The target was a NUDIX domain-containing protein from Streptomyces. The site was a stretch of helix and neighbouring loops, with hydrophobic and charged side chains lying close together.

Target sequence: MQPRHSLISATDDSSHVSISQAPARAPQGTVLNVVGVHLYLEDAQGRVLLGPRHPDSAYAASMHHFLAGHCERESAKSCLVREAYEEAGLVIDPDAAEFAHLVHLMDAPGGTPRMQIVFRARSWSGTPEVREPDKCTGWRFWDPDELPQQVVPYTRAAIDGIRAGRLYTEMGWA

Starting minibinder, 68 residues: MKKTLVKTMKMIVETSADRVKNAAIELANYTGGDDEERERLENRLESSIAKLEEFMKDLDEAIERAMQ

The predicted pose of the binder on its target:
Amino acid sequence: MQPRHSLISATDDSSHVSISQAPARAPQGTVLNVVGVHLYLEDAQGRVLLGPRHPDSAYAASMHHFLAGHCERESAKSCLVREAYEEAGLVIDPDAAEFAHLVHLMDAPGGTPRMQIVFRARSWSGTPEVREPDKCTGWRFWDPDELPQQVVPYTRAAIDGIRAGRLYTEMGWA
Amino acid sequence: MKKTLVKTMKMIVETSADRVKNAAIELANYTGGDDEERERLENRLESSIAKLEEFMKDLDEAIERAMQ
């Protein structure tokens, strides 16, 4: 058995993590999806909170993304509220978080399918902090007409979908 | 509102406690021979405990402010 430190660094940081295969079996002929929750935090000027991923991240280094996390044994809204506090010190009433978009993503050819659930919130307590600096190096509100040049592709797709009034986007399936 | 903040902080603490429980169960149920995977599970449990302790302190502070 090879040490997995070098391989784990390739999967440490992202929605690509699927090396834990243990708990539930998919029905025959199906596969489990990783559920990710993403925060579309919208301020009074209609700007959205994004932050650049750490430059050492295995996935999408330095690209801007939503505040996000993976669901474990918890509901998607519970995950979102917990992750917002853990990553940025933001307290979001779960009733203020509304479903906004789903990106059904295949993360690589033959890879792991992912349900990227995006919730929109327009009210919260606190000012965004960098509480996990090894994952994200800053938080800033961006005008969706003037997004940074480097945005994670499915994050950009979700922003575009939300602004167009769409609920659903597929990526990576062809 | 201070009451909404305390309510949401309680939910955050409860969710964090569930994560400790689930991390502990996952580690306890691991019977594989991969030392690296066991270490990953141990680190996850340890990190979840540290976060729960931090959030419990934050909840206490929120409650104290709401009582003033």

All structures and binding outcomes here were computed, not measured. The binder's first helix ran from target V91 and D93, across V81 and Y85, to E72 and R73, while its second helix met Y85 and E86. Each trial made substitutions in the working design, the best binder so far. Residues numbered above 68 always belong to the target, the others to the binder.

The L5→S + M9→E + R19→K + F55→R variant was predicted to bind far worse. Binder L5 had rested on target V91, M9 and F55 on Y85, and R19 had paired with E72. Making three hydrophobic contacts polar was a plausible cause, but the variant could not be placed reliably.

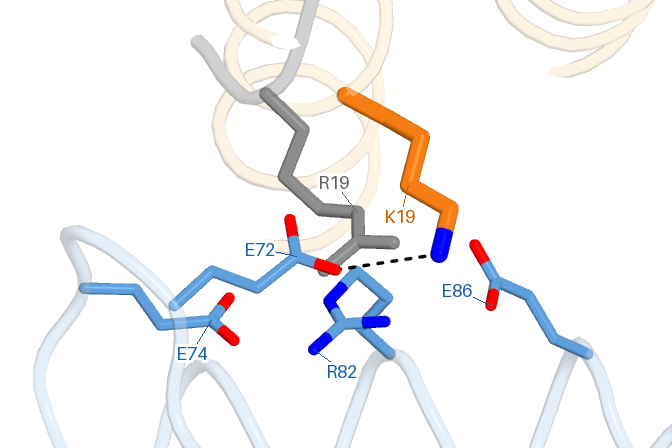
R19→K beside target E72, E74, R82 and E86, with the old side chain gray, the new one orange and target residues blue. These views use one predicted model apiece and draw its polar contacts as dashes; the discussion ignores those that don't recur across predictions.

For S16→Q, the computed verdict was a gain, and it entered the working design. Both serine and glutamine only grazed target R82, and binder R44 lost its salt bridge to E72, so the contacts did not explain the improvement.

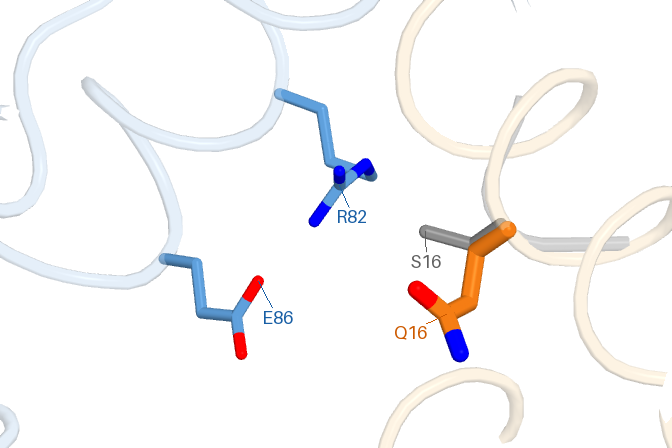
S16→Q near target R82 and E86.

With L5→D + M9→V + R19→Y + K51→N, the complex was expected to be far less stable. No dependable pose emerged. Binder R19 had formed salt bridges with target E72 and E86, and K51 with E86 and E132. Removing both positive charges may have hurt, as may altering the hydrophobic residues against V91 and Y85.

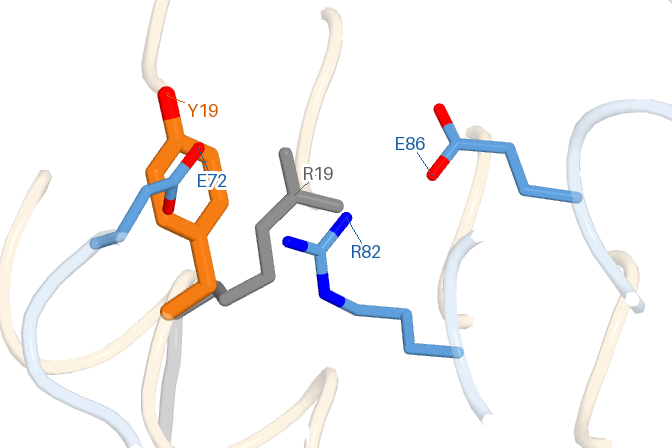
R19→Y, laid onto the earlier design's pose, with target E72, R82 and E86.

After I12→Y + N22→E, predicted affinity fell sharply, and the binder's placement became uncertain. I12 had sat against target V81 and Y85, where a tyrosine may have been too bulky, though the change at N22, which had leaned on R73, could also have contributed.

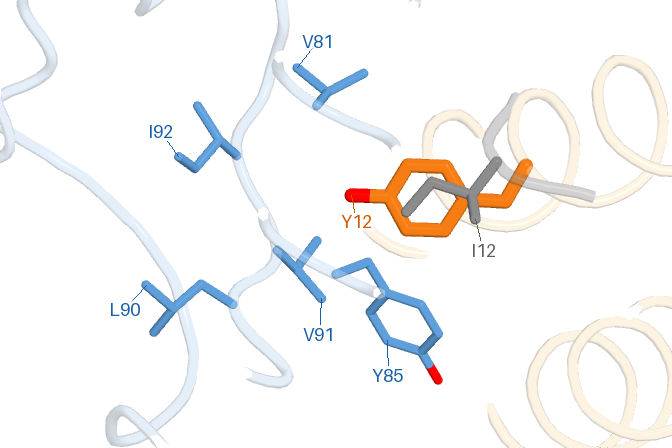
I12→Y among target V81, Y85, L90, V91 and I92.

Compared with the working design, L5→Y + R19→A + R44→L + E54→Q was predicted to reduce affinity greatly. Y5 still touched target V91 and added S125, while positions 44 and 54 gave up only marginal contacts. The likeliest cost was at position 19, where alanine lost both salt bridges and the packing against R82.

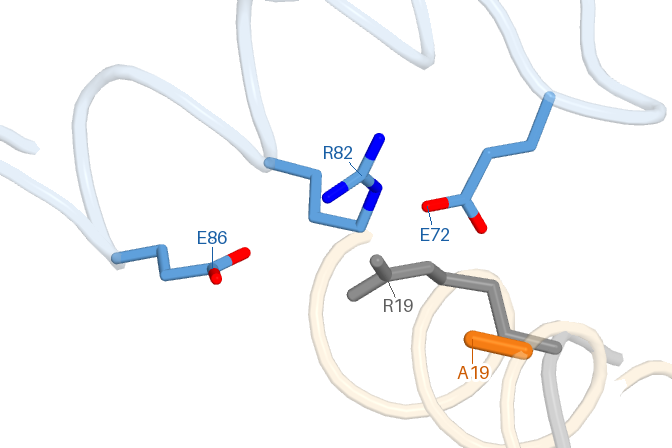
R19→A facing target E72, R82 and E86.

The T8→E + I12→V variant also bound far worse in the prediction, with no trustworthy pose. T8 had lain against target V91, and I12 against V81 and Y85. A new charge and a shorter side chain could each have suited this hydrophobic patch poorly.

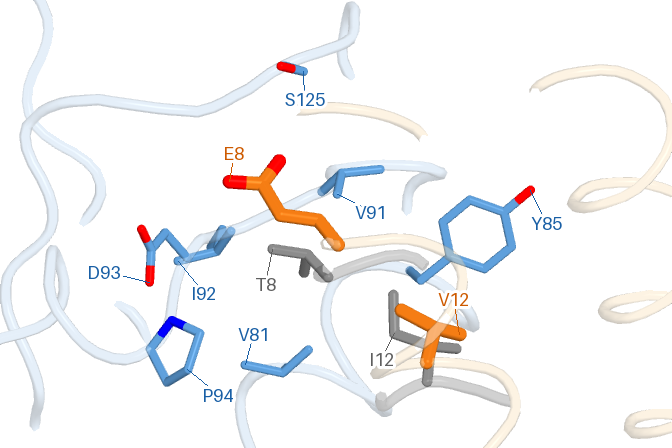
T8→E + I12→V with target V81, Y85, V91 and nearby residues.

The computed verdict on L5→V + E26→D was a gain, and both were carried forward. Valine preserved the contact with target V91, and D26 formed a salt bridge with R73, whereas E26 had lacked a regular partner. That charge pair was an appealing explanation, although neither substitution was tried alone.

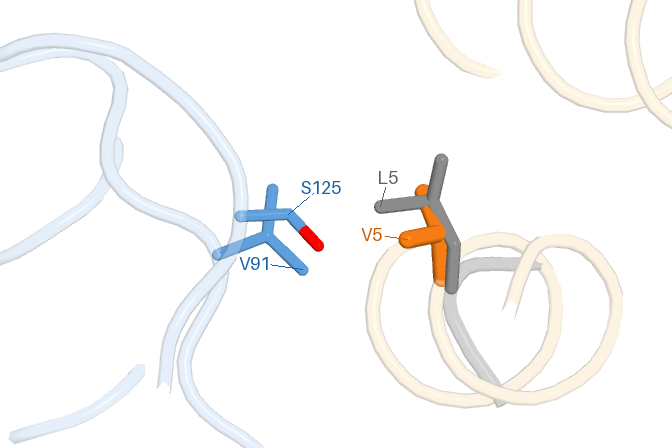
L5→V beside target V91 and S125.

Once the binder acquired T8→V + E37→K + F55→Y + D60→A, the modelled complex was more stable, and all four joined the working design. Valine, with a methyl in place of threonine's hydroxyl, extended its packing from target V91 to I92 and D93. Y55 stayed on Y85 but left E86, and positions 37 and 60 made no lasting contact. Binder K7 gained a salt bridge to D93 as K51 lost one to E132. A closer fit to the loop may have helped, but the credit could not be divided.

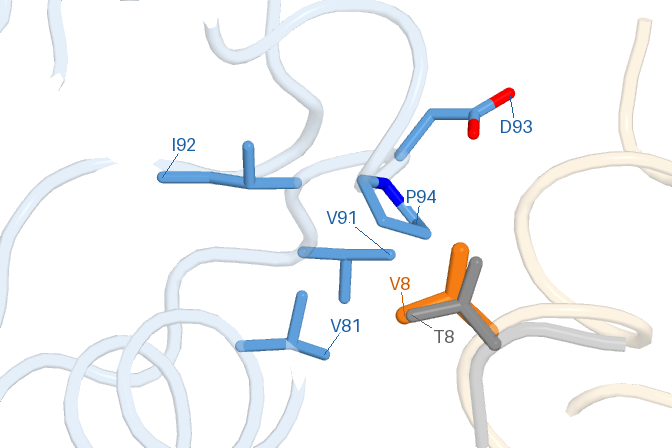
T8→V with target V81, V91, I92, D93 and P94.

After Y55→R, the binder showed a predicted loss of affinity. Arginine still lay against target Y85 but brought its positive charge near R131, and binder K51 lost its hold on E86. A neutral aromatic ring seemed better suited here.

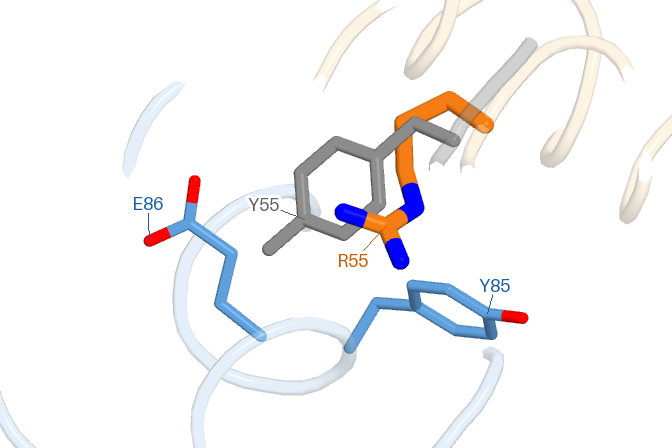
Y55→R next to target Y85 and E86.

D58→L was predicted to weaken binding severely. Aspartate had both packed against target Y85 and hydrogen-bonded to it, whereas leucine hardly reached it. The binder shifted, taking V8 off the V91–D93 loop and onto V81, which suggested that the hydrogen bond helped position the whole interface.

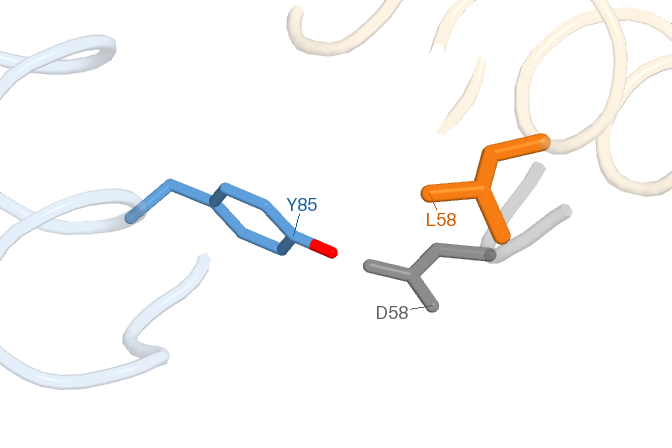
D58→L beside target Y85.

The V8→F + N29→L variant was a far poorer binder by prediction. Phenylalanine touched target V91, D93 and P94 but no longer I92, and binder T4, V5 and K7 lost their contacts with that loop. Since position 29 stayed clear of the target, the large ring had probably pried its neighbours away.

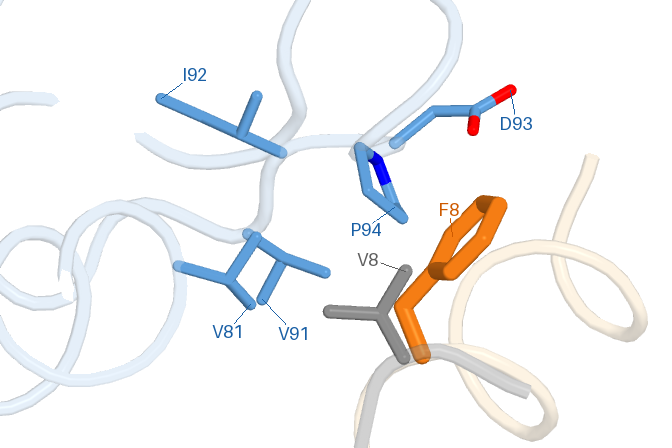
V8→F among target V81, V91, I92, D93 and P94.

For S47→N + E54→I, the computed verdict was neutral, and the pair was not kept. Neither position engaged the target consistently, before or after.

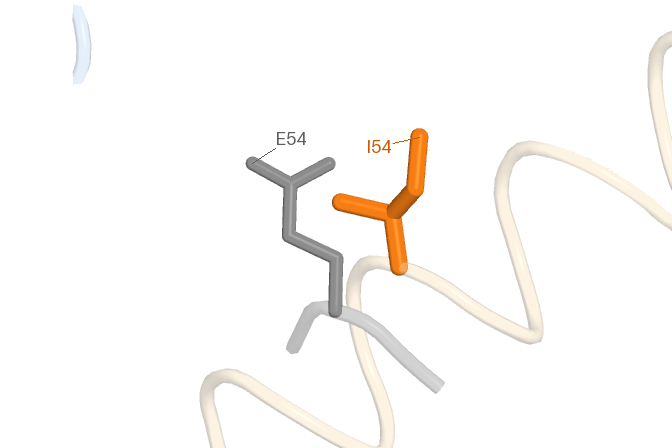
E54→I, with no target residue close enough to draw.

With R19→H + N29→K, the complex was expected to be less stable. Histidine kept the packing against target E72 and R82 and hydrogen-bonded to E72 and E74, but arginine's salt bridges disappeared, as did binder T15's contact with R82. Position 29 again had no partner, so a mostly neutral histidine was probably an incomplete replacement.

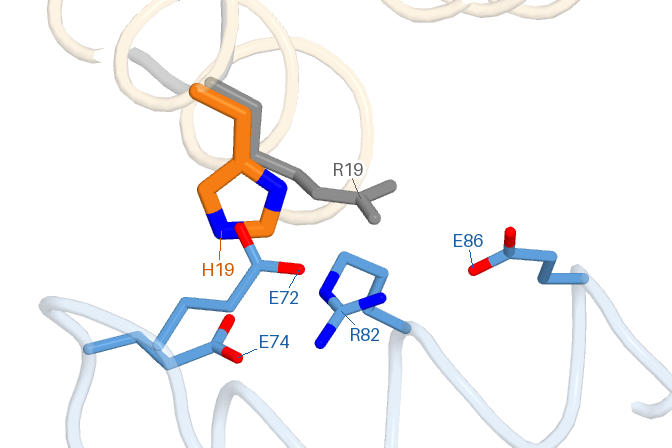
R19→H with target E72, E74, R82 and E86.

After T15→I, predicted affinity was about level with the working design, so threonine stayed. Isoleucine retained target R82 and also reached S78, an extra contact with no evident benefit.

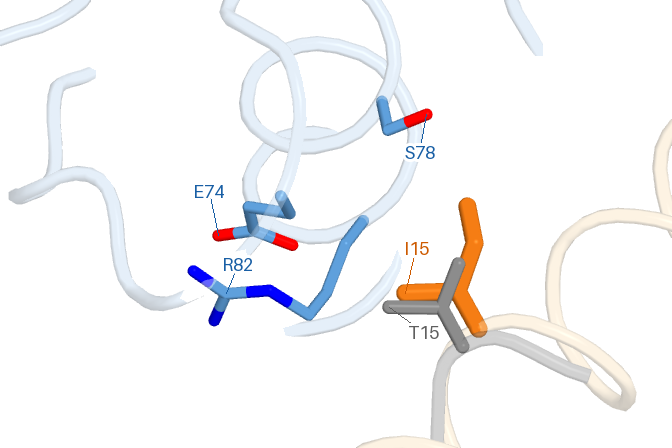
T15→I near target E74, S78 and R82.

K7→R + R44→K was predicted to roughly preserve affinity and was not adopted. R7 maintained the salt bridge to target D93, and K44 gained one to E72 while binder R19 stopped packing there. Both substitutions conserved charge, and the changes at E72 may have cancelled out.

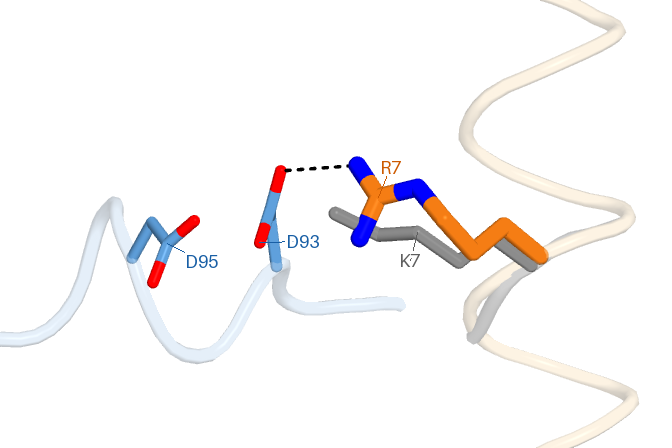
K7→R beside target D93 and D95.

The K51→M + D58→E variant was modelled as a weaker binder. Methionine still lay against target E86 but could not form lysine's salt bridge, while E58 kept both the hydrogen bond and the packing with Y85. This pointed to the lost charge, without clearing the longer acid of blame.

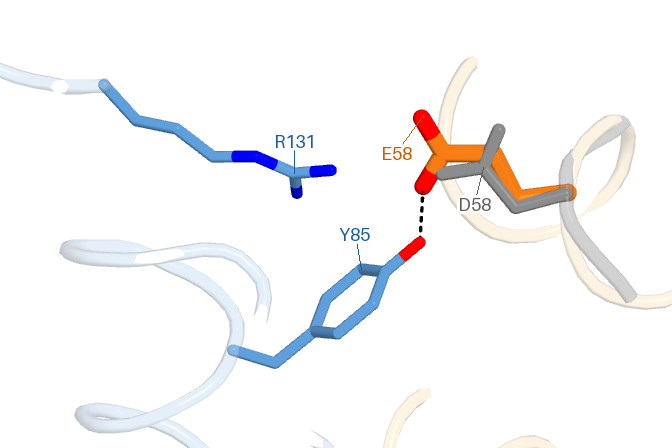
D58→E with target Y85 and R131.

The computed verdict on M9→V + I12→S + N29→G + K51→Q was a large loss. V9 stayed on target Y85 and position 29 remained uninvolved, but S12 traded the packing on V81 and Y85 for a hydrogen bond to E86, which Q51 no longer held. The binder shifted, and K7 and V8 let go of D93. Losing a hydrophobic anchor along with a salt bridge could have accounted for this.

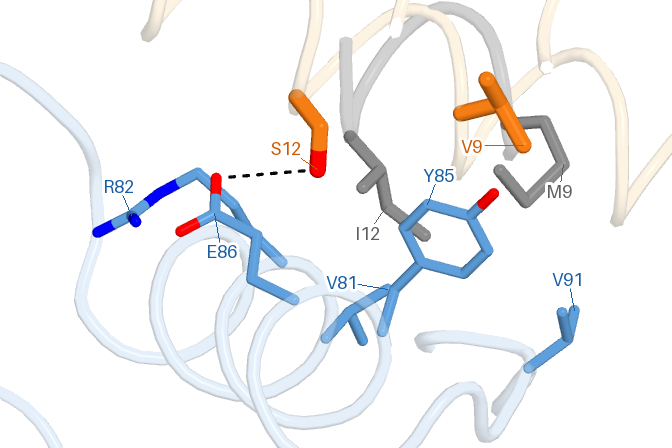
I12→S + M9→V with target V81, R82, Y85, E86 and V91.

With M9→L, the complex was expected to be about as stable as before, and methionine was retained. Leucine covered target Y85 too and seemed an adequate stand-in, although binder N22 lost touch with R73.

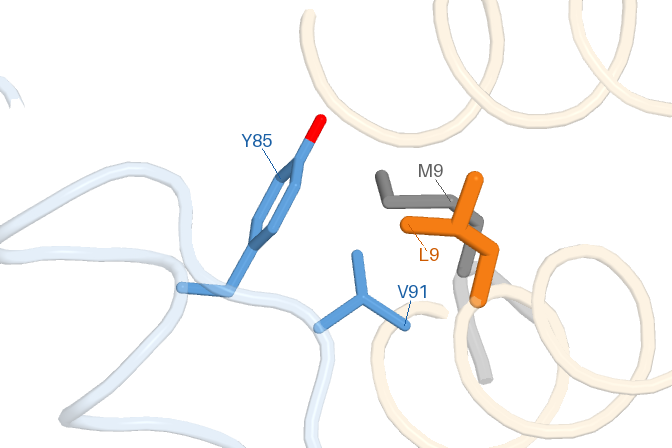
M9→L beside target Y85 and V91.

The best design overall carried L5→V + T8→V + S16→Q + E26→D + E37→K + F55→Y + D60→A. It was predicted to bind far better than the start, with a confidently modelled interface.

Final sequence: MKKTVVKVMKMIVETQADRVKNAAIDLANYTGGDDEKRERLENRLESSIAKLEEYMKDLAEAIERAMQ

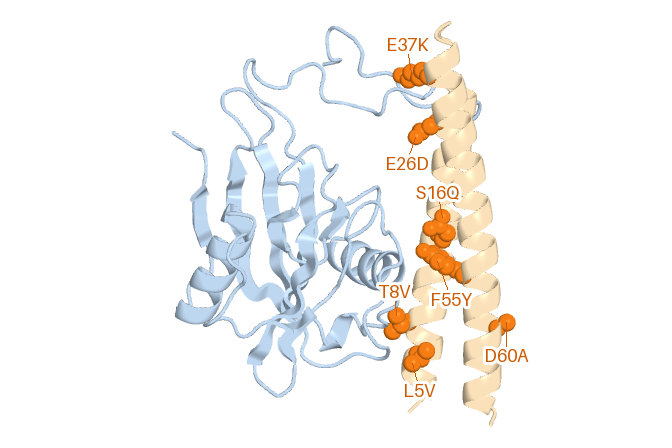
The final complex, with the target pale blue, the binder pale orange and side chains that differ from the start as orange spheres.

Against this target, the predictions favored a hydrophobic face of modest bulk: valines at binder positions 5 and 8 on the V91 loop, methionine or leucine at 9 on Y85, and isoleucine at 12 across V81 and Y85. Target Y85 was also best served by an aromatic ring at 55 and a hydrogen-bonding aspartate at 58. Around that core they favored complementary charges, especially R19 for target E72 and E86 and K51 for E86, along with lysine or arginine at 7 for D93 and possibly D26 for R73.

The clearest things to avoid, each tried alone, were leucine at 58 and arginine at 55. Combined substitutions also argued against large rings at 8 or 12, charged or small polar residues in the hydrophobic face, and removing the positive charge at 19 or 51.